# Mutating a helical minibinder against an Enterococcus head maturation protease

The target was a ClpP-related head maturation protease from Enterococcus. Its site combined a patch of loops and strands with a helix near the C-terminus, whose hydrophobic face was flanked by charged residues. All structures and binding effects described here were computed, and none was measured.

Target sequence: MTINLKLLTGKTVGIYRNEKQSATLYLYGPVGNIFGEDCITASKVKNELNEMNSKEATIHIHSYGGDAFEGIAVYNVLKQSGKKITGCMDGIAASAASIIAMAGDTIQMPRNTQLMIHNAATGLFGNEKEFEIVRKQLESTTHSLRNTYMQRFNRTENELKKLMDEETFFSAEEALSYGLIDEVLKYDAEPIGKGSNTQNHSRSFKNNNDIRVTEETLEKRNQRFVAFVNALAKIAGHEGE

Starting binder, 68 residues: MTEEEKAQARRDFEALKAEYDRKSGKATYFQRMVFAMAVEEFNENIDTATKEQMDKFLRNLSRFIKKI

Predicted complex (target, then binder):
Amino acid sequence: MTINLKLLTGKTVGIYRNEKQSATLYLYGPVGNIFGEDCITASKVKNELNEMNSKEATIHIHSYGGDAFEGIAVYNVLKQSGKKITGCMDGIAASAASIIAMAGDTIQMPRNTQLMIHNAATGLFGNEKEFEIVRKQLESTTHSLRNTYMQRFNRTENELKKLMDEETFFSAEEALSYGLIDEVLKYDAEPIGKGSNTQNHSRSFKNNNDIRVTEETLEKRNQRFVAFVNALAKIAGHEGE
Amino acid sequence: MTEEEKAQARRDFEALKAEYDRKSGKATYFQRMVFAMAVEEFNENIDTATKEQMDKFLRNLSRFIKKI
């Protein structure tokens, strides 16, 4: 059975709270503000955790990654929250998002989800001098990330280094076999909310958004589009212009 | 945008996708992520973007793909 992330893919970037009985965070979309403010940041995650009443939090992740430094910052915020964190993939946790997933005290993957690990990376903005500075920082950061994975990884550090160098994508069963997660869930990921229409249990997350979002969503969507278009210019222009 | 302008934008976007597909084996992970986001942004905004916004998007995307 294929994961259904259509409602949440790319359009629900950032952090969302579930206010019914459980402390639930959704970490969907880019890590860091490379493409505008509709993104995952340590500041946003910290704010949401501080407003939760529960000592336990479930973090749902669907992200292709982004800025490695912001990913580390989110990891640290989660580890320092004083909460018992369950991390669960809703699609993919890749790159910086896989580091965020490692912050879980319990880490779960539905059968149809993926984990991808690789060396530290960030958005490539700037001239050659700026690239060299960032490259050196990423080399040092990659070593620290490797140590983080090694707390769970059940093979040699050299094997982990190779898998990170190769940008390895793991199925849920493969990630379990390497010790990177704790549990394969025996069902496909079930996205929250809108597509499933579970009215009887009150889903304030979607209901609050639906009432106000029609007009504001178009304006916000346009703002995200403009931010993305401007980010493309920066990425493309720093090499020849 | 008019329906004719949307149709032209779709043709231009498909041409860029084809160019990317020919180069994608050499793309870094970051470049692949950026392109995947570009596809999503096009699909979400084709019906609501102004012609000026869409022209800028397609121009910047073309320049990005050329660097791969």
């Amino acid at each position: 059975m294929t994961i259904n992330l259509k409602l949440l893919t790319g359009k629900t970037v950032g952090i969302y709270r579930n206010e019914k009985q459980s402390a639930t965070l959704y970490l969907y979309g880019p890590v860091g503000n490379i493409f505008g403010e509709d993104c995952i940041t340590a500041s946003k995650v910290k704010n949401e955790l501080n407003e939760m009443n529960s000592k336990e939090a479930t973090i749902h992740i669907h992200s292709y990654g982004g800025d490695a430094f912001e990913g580390i910052a989110v990891y640290n915020v989660l580890k320092q929250s004083g909460k018992k964190i369950t991390g669960c993939m809703d699609g993919i946790a890749a790159s910086a998002a896989s580091i965020i997933a490692m912050a879980g005290d319990t880490i779960q993957m539905p059968r149809n989800t993926q984990l991808m690990i690789h060396n530290a990376a960030t958005g490539l903005f700037g001239n050659e001098k700026e690239f060299e500075i960032v490259r050196k920082q990423l080399e040092s950061t990659t070593h620290s990330l490797r140590n983080t994975y090694m707390q769970r990884f059940n093979r040699t550090e050299n094997e982990l280094k190779k898998l990170m160098d190769e940008e390895t994508f793991f199925s849920a069963e493969e990630a379990l076999s390497y010790g990177l997660i704790d549990e394969v869930l025996k069902y496909d990921a079930e996205p929250i909310g809108k597509g499933s229409n579970t009215q009887n249990h009150s889903r304030s997350f979607k209901n609050n958004n639906d009432i106000r979002v029609t007009e504001e969503t178009l304006e916000k969507r346009n703002q995200r589009f403009v931010a993305f278009v401007n980010a493309l210019a920066k990425i493309a222009g720093h090499e020849g212009e | 945008m008019t329906e004719e302008e949307k149709a032209q934008a779709r043709r231009d976007f498909e041409a860029l996708k084809a160019e990317y597909d020919r180069k994608s084996g050499k793309a870094t992970y970051f470049q692949r992520m950026v392109f995947a986001m570009a596809v999503e942004e096009f699909n979400e905004n084709i019906d609501t973007a102004t012609k000026e916004q869409m022209d800028k998007f397609l121009r910047n995307l073309s320049r990005f793909i050329k660097k791969i």

At the start, binder helix 2 ran from the target loops around Phe35 and Tyr64 to the target helix, where binder helix 3 lay against Phe225, Phe228, Val229 and Leu232. Each trial mutated the parent, meaning the best binder so far.

## Trial 1: Val34Ile and Arg63Leu

Val34Ile with Arg63Leu was predicted to impair binding. On helix 2, the isoleucine kept valine's contact with target Phe35 and also reached Ile235. On helix 3, the leucine touched target His238 but gave up arginine's salt bridge to Glu241, a loss that may have outweighed the added packing. The starting design remained the parent.

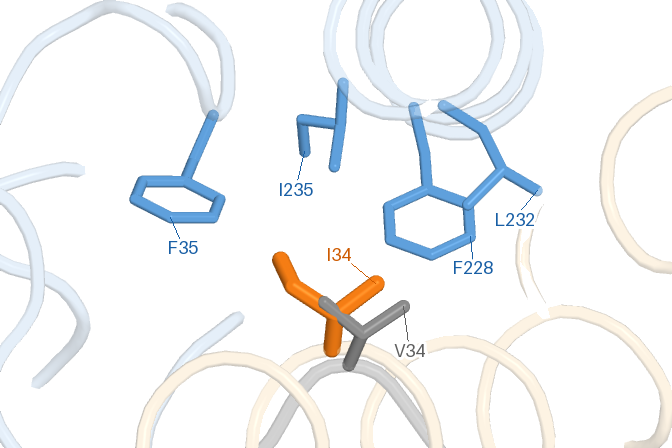
Val34Ile, with the old side chain in gray, the new one in orange, and target Phe35, Phe228, Leu232 and Ile235 in blue. Throughout, dashed lines are the polar contacts of just the one model drawn; the text goes by what most predictions agree on, which may be fewer bonds.

## Trial 2: Ala38Trp and Lys67Glu

Ala38Trp with Lys67Glu ranked far lower than the parent. Binder Ala38, on helix 2, had rested against target Phe228, and binder Lys67, on helix 3, against target Ala236. The variant could not be placed reliably on the target. Tryptophan may have been too large for alanine's space, although the charge reversal could also have contributed.

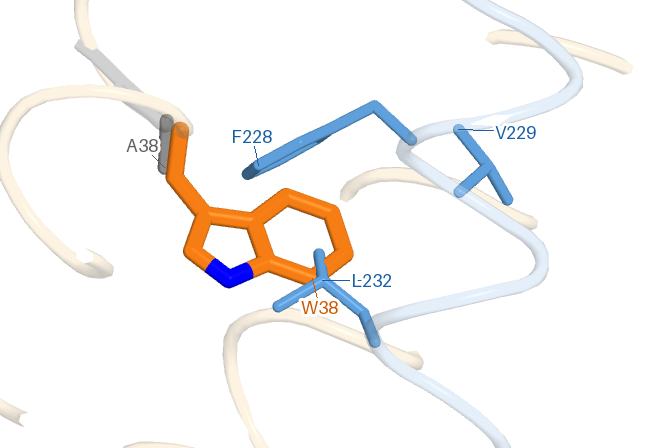
Ala38Trp, overlaid on the parent's pose, with target Phe228, Val229 and Leu232.

## Trial 3: Met37Tyr and Glu44Phe

Met37Tyr and Glu44Phe, both on helix 2, brought a predicted gain. The methionine had touched target Pro30, Phe35 and Phe228. Tyrosine kept those contacts and added hydrogen bonds to target Ser63 and the backbone of Gly29, Tyr64 and Gly65. Its ring appeared to suit the hydrophobic wall of this pocket, and its hydroxyl the polar groups within.

Binder Glu44 had only grazed target Lys11 and Arg221, whereas phenylalanine lay against target Gly10. Neither mutation was tested alone, and both were carried into the new parent.

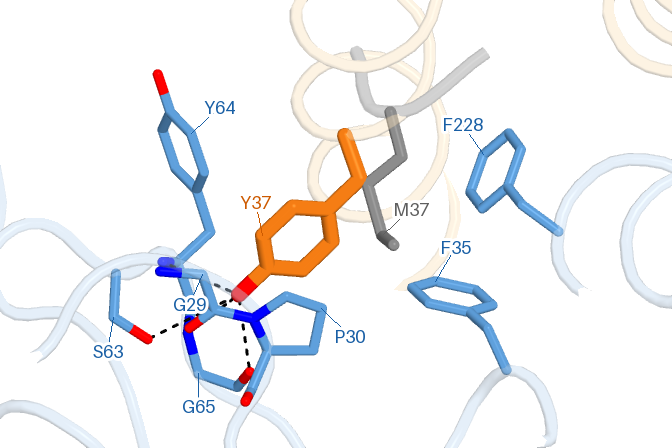
Met37Tyr among target Gly29, Pro30, Phe35, Ser63, Tyr64, Gly65 and Phe228.

## Trial 4: Met33Val and Tyr37Val

Met33Val with Tyr37Val gave a large predicted loss. On helix 2, binder residue 33 exchanged target Ile34, Tyr64 and Gly65 for Ile3 and Phe35. Binder Val37 still met target Pro30, Phe35 and Phe228 but made none of tyrosine's hydrogen bonds, and the binder shifted on the target. Short, branched valines probably reached the loops poorly, and they also tend to weaken helices.

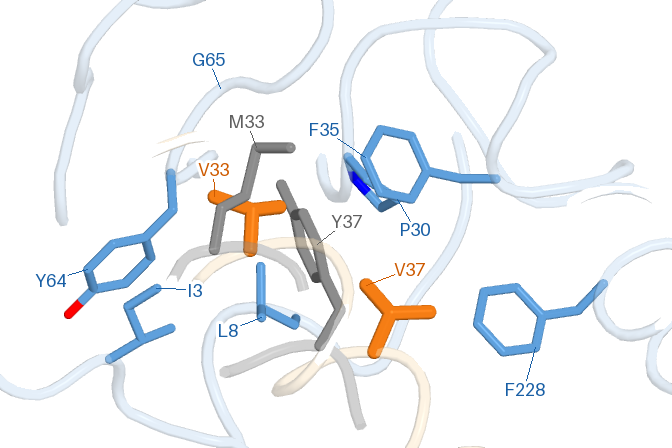
Met33Val and Tyr37Val near target Ile3, Pro30, Phe35, Tyr64 and Phe228.

## Trial 5: Ala36Glu and Leu61Glu

Together, Ala36Glu and Leu61Glu were expected to hurt considerably. Both positions kept their partners, residue 36 on helix 2 against target Tyr64 and residue 61 on helix 3 against target Leu232, so the contacts explained little. One plausible cost was placing a charge in the hydrophobic surroundings that the binder's leucine had occupied.

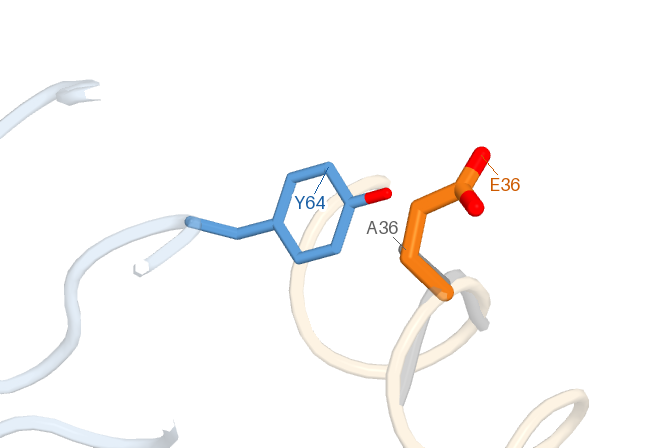
Ala36Glu beside target Tyr64.

## Trial 6: Glu41Asp and Leu61Ala

The Glu41Asp and Leu61Ala variant ranked far below the parent. On helix 2, aspartate stayed against target Phe225 and Phe228, while the salt bridge moved from target Lys11 to Lys6. Alanine scarcely reached target Leu232. Together with trial 5, this suggested a need for hydrophobic bulk at binder position 61, though neither trial isolated it.

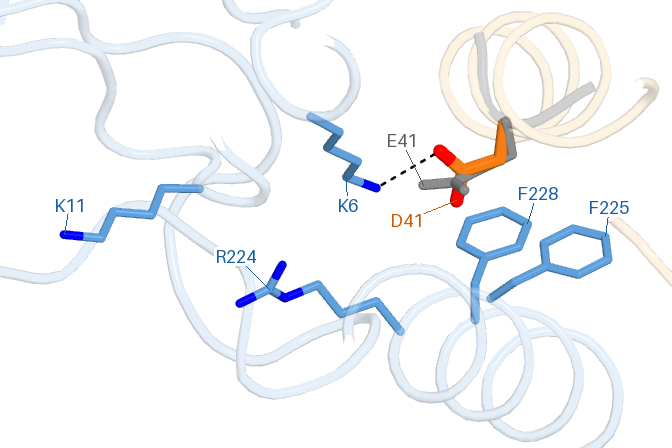
Glu41Asp with target Lys6, Lys11, Arg224, Phe225 and Phe228.

## Trial 7: Tyr29Leu and Phe44Leu

Tyr29Leu with Phe44Leu was predicted to impair binding. Binder Tyr29, on helix 2, had touched target Met116 and Phe169 and hydrogen-bonded to the backbone of Tyr64. Leucine met target Met116, His118 and Glu167 but had no hydroxyl to make that bond. Binder Leu44 still touched target Gly10, so the missing bond was the more visible candidate for the loss.

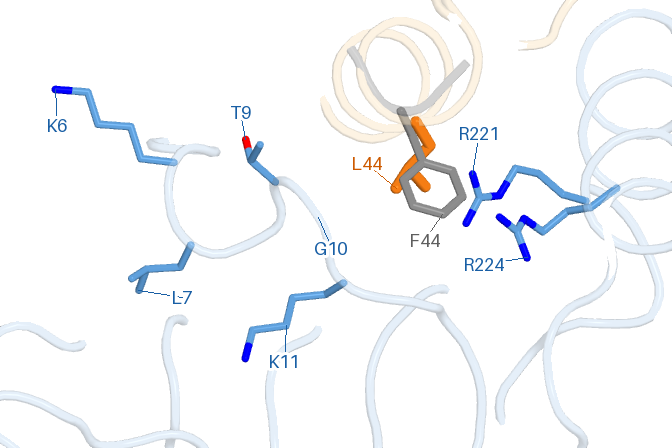
Phe44Leu near target Gly10, Lys11, Arg221 and Arg224.

## Trial 8: Thr48Trp and Lys56Val

Thr48Trp and Lys56Val left predicted binding essentially unchanged. In the loop between binder helices 2 and 3, tryptophan kept the contact with target Leu218 and added Asn4 and Arg221. On helix 3, valine stayed against target Val229 but lost lysine's hydrogen bond to Asn230. The effects may have cancelled, or both may have been small. Neither mutation was kept.

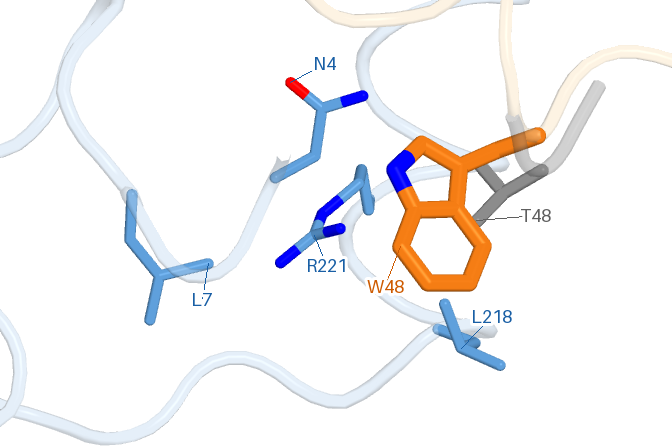
Thr48Trp with target Asn4, Leu7, Leu218 and Arg221.

## Trial 9: Tyr37Lys and Phe57Tyr

Tyr37Lys with Phe57Tyr produced a steep predicted loss. Lysine touched target Phe35 and Phe228 but reproduced none of the hydrogen bonds in the pocket. On helix 3, binder Tyr57 retained target Phe225, Phe228 and Val229 and lost Leu232. Both mutations added polarity beside hydrophobic surfaces, which may have compounded the loss of those bonds.

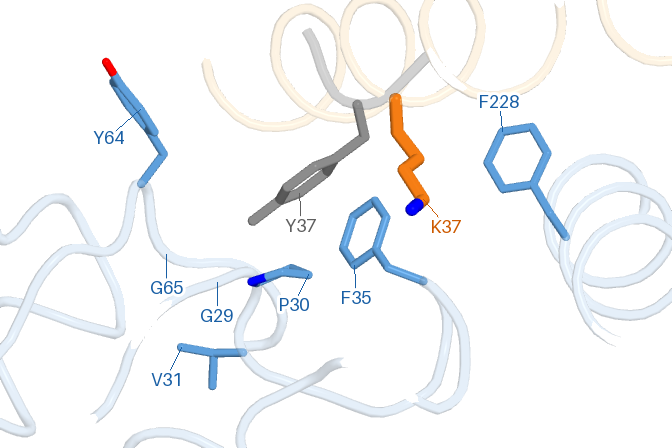
Tyr37Lys among target Gly29, Pro30, Phe35, Tyr64, Gly65 and Phe228.

## Trial 10: Arg32Lys and Met33Glu

Arg32Lys and Met33Glu, neighbours on helix 2, were expected to hurt badly. In the parent, the arginine formed a salt bridge with target Glu167, and the methionine lay on target Ile34, Tyr64 and Gly65. No dependable arrangement emerged for the variant. Since lysine preserved the positive charge, replacing hydrophobic methionine with an acid seemed the likelier cause.

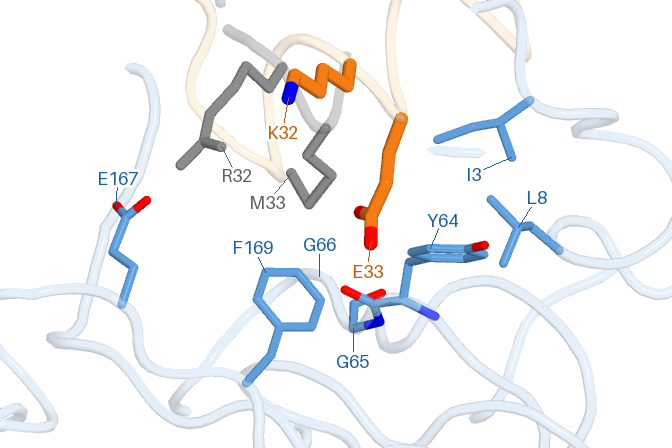
Arg32Lys and Met33Glu near target Tyr64, Gly65, Gly66, Glu167 and Phe169.

## Trial 11: Met33Thr and Phe44Glu

With Met33Thr and Phe44Glu, the design ranked far lower. Of methionine's target partners, threonine kept only Tyr64. Restoring the original glutamate at binder position 44 traded contact with target Gly10 for a salt bridge to Arg224. Elsewhere, binder Glu40 lost its hydrogen bond to target His62. The new charge pair apparently could not make up for the reduced packing and bonding.

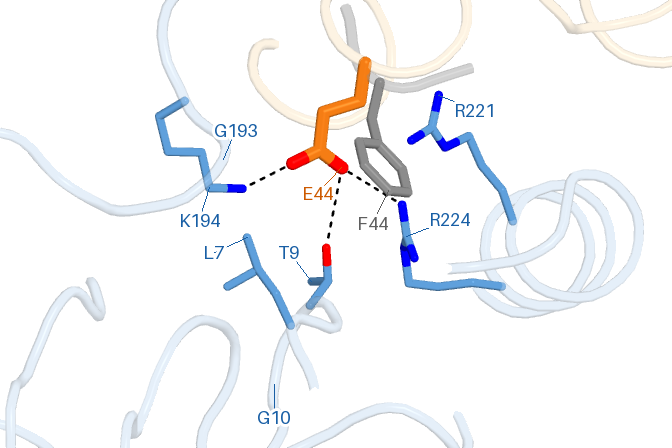
Phe44Glu with target Leu7, Thr9, Gly10, Arg221 and Arg224.

## Trial 12: Phe30Arg and Asn45Gln

Phe30Arg and Asn45Gln, both on helix 2, were predicted to improve binding. The phenylalanine had touched target Ile235, while arginine found no lasting partner, so its contacts did not explain the gain. Glutamine kept asparagine's contact with target Phe225 and added a hydrogen bond to the backbone of Arg221, probably helped by its extra methylene.

Binder Glu41, Gln53 and Met54 also gained contacts with target Arg224, Val226 and Phe225, respectively, although Gln53 lost its hydrogen bond to target Asn222. The pair may have seated the binder better along the target helix. Both mutations entered the new parent.

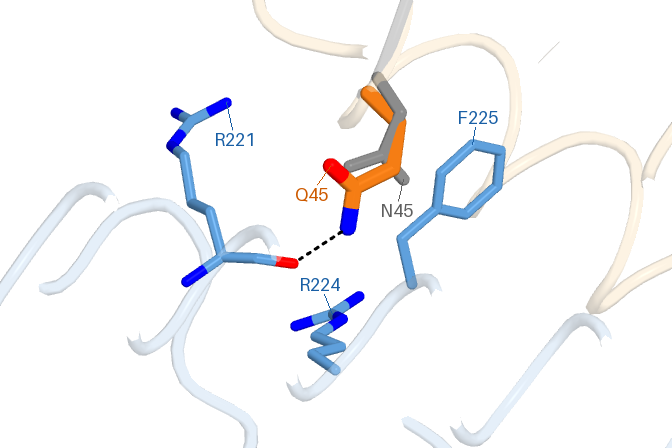
Asn45Gln beside target Arg221, Arg224 and Phe225.

## Trial 13: Tyr29Phe and Tyr37Met

Tyr29Phe with Tyr37Met led to a large predicted loss. The variant's placement was too uncertain to assign contacts. In the parent, both tyrosines had hydrogen-bonded to the backbone of target Tyr64, and neither replacement had a hydroxyl. Losing both anchors on that loop was a plausible explanation, but their shares could not be separated.

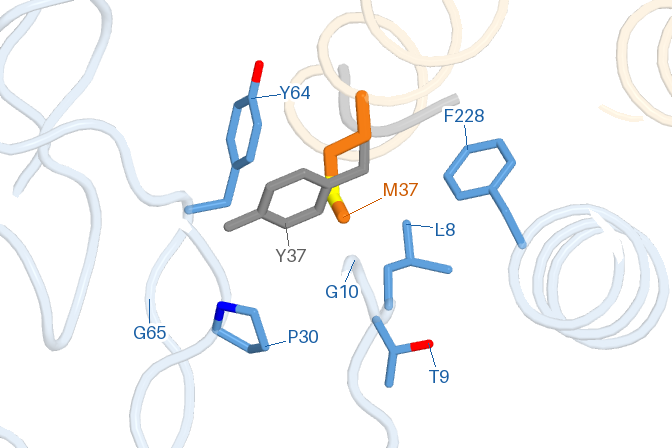
Tyr37Met near target Pro30, Tyr64, Gly65 and Phe228.

## Trial 14: Tyr37Phe and Glu41Pro

Tyr37Phe and Glu41Pro were predicted to impair binding severely, and no trustworthy binding mode was found. Phenylalanine retained the ring but lacked the hydroxyl. Proline removed a glutamate that, in this parent, paired with target Arg224 and lay against Phe225 and Phe228. It could also have distorted helix 2, so the trial was no clean test of the hydroxyl.

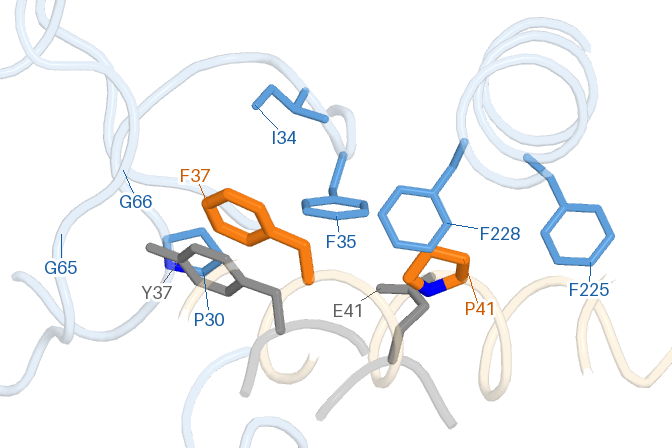
Tyr37Phe and Glu41Pro with target Pro30, Phe35, Gly65, Phe225 and Phe228.

## Trial 15: Tyr37Leu and Ala38His

Tyr37Leu combined with Ala38His ranked far below the parent. Its position on the target was again unresolved. Leucine could not supply tyrosine's side-chain hydrogen bonds, and histidine may have crowded target Phe228, as suspected for tryptophan in trial 2. Either change could have disturbed the fit.

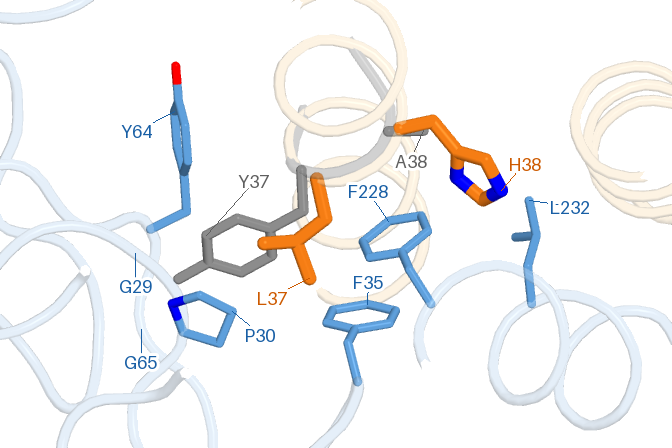
Tyr37Leu and Ala38His, overlaid on the parent's pose, with target Pro30, Phe35, Tyr64, Phe228 and Leu232.

## Trial 16: Ala36Tyr and Glu41Ser

Ala36Tyr with Glu41Ser was expected to hurt greatly. Despite its size, the tyrosine touched only target Tyr64, as alanine had. Serine kept target Phe228 but lost Phe225 and the salt bridge to Arg224. As with aspartate and proline, this was consistent with binder position 41 needing glutamate's length and charge, although bulk at position 36 may also have been costly.

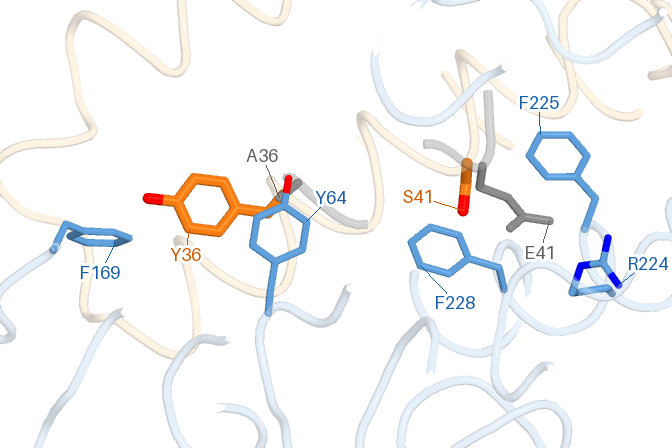
Ala36Tyr and Glu41Ser with target Tyr64, Phe169, Arg224, Phe225 and Phe228.

## The final design

The best design came from trial 12 and carried Phe30Arg, Met37Tyr, Glu44Phe and Asn45Gln. It ranked far higher than the start, and its interface was predicted with confidence.

Final sequence: MTEEEKAQARRDFEALKAEYDRKSGKATYRQRMVFAYAVEEFNFQIDTATKEQMDKFLRNLSRFIKKI

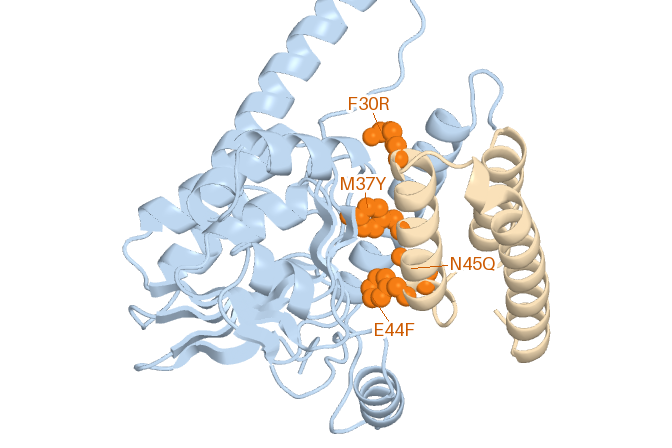
The final complex, with the target in pale blue, the binder in pale orange and the side chains changed from the start as orange spheres.

## What the target wanted from a binder

At the target loops, the predictions favored tyrosine at binder position 37, with its ring against target Pro30, Phe35 and Phe228 and hydrogen bonds to Ser63 and the nearby backbone. Every variant that replaced it ranked far lower. The best design also retained binder Tyr29, bonded to the backbone of target Tyr64, and the long, nonpolar binder Met33 beside that residue. Binder Phe44 covered target Gly10.

Along the target helix, the predictions favored a long acidic side chain at binder position 41 and an amide able to reach the target backbone at 45. Hydrophobic binder Phe57, Leu61 and Phe64 covered the face running from target Phe225 to Ile235, though Phe64 was never varied. Binder Arg32 and Arg63 were also retained, the latter paired with target Glu241.

Designs ranked lower when they enlarged binder Ala36 or Ala38, shortened or charged Met33 or Leu61, made Phe57 more polar, or replaced Glu41 with a shorter residue or proline. Because mutations always came in pairs, each preference remained an inference. Overall, the predictions favored hydrogen bonds to the target backbone, set within close hydrophobic packing.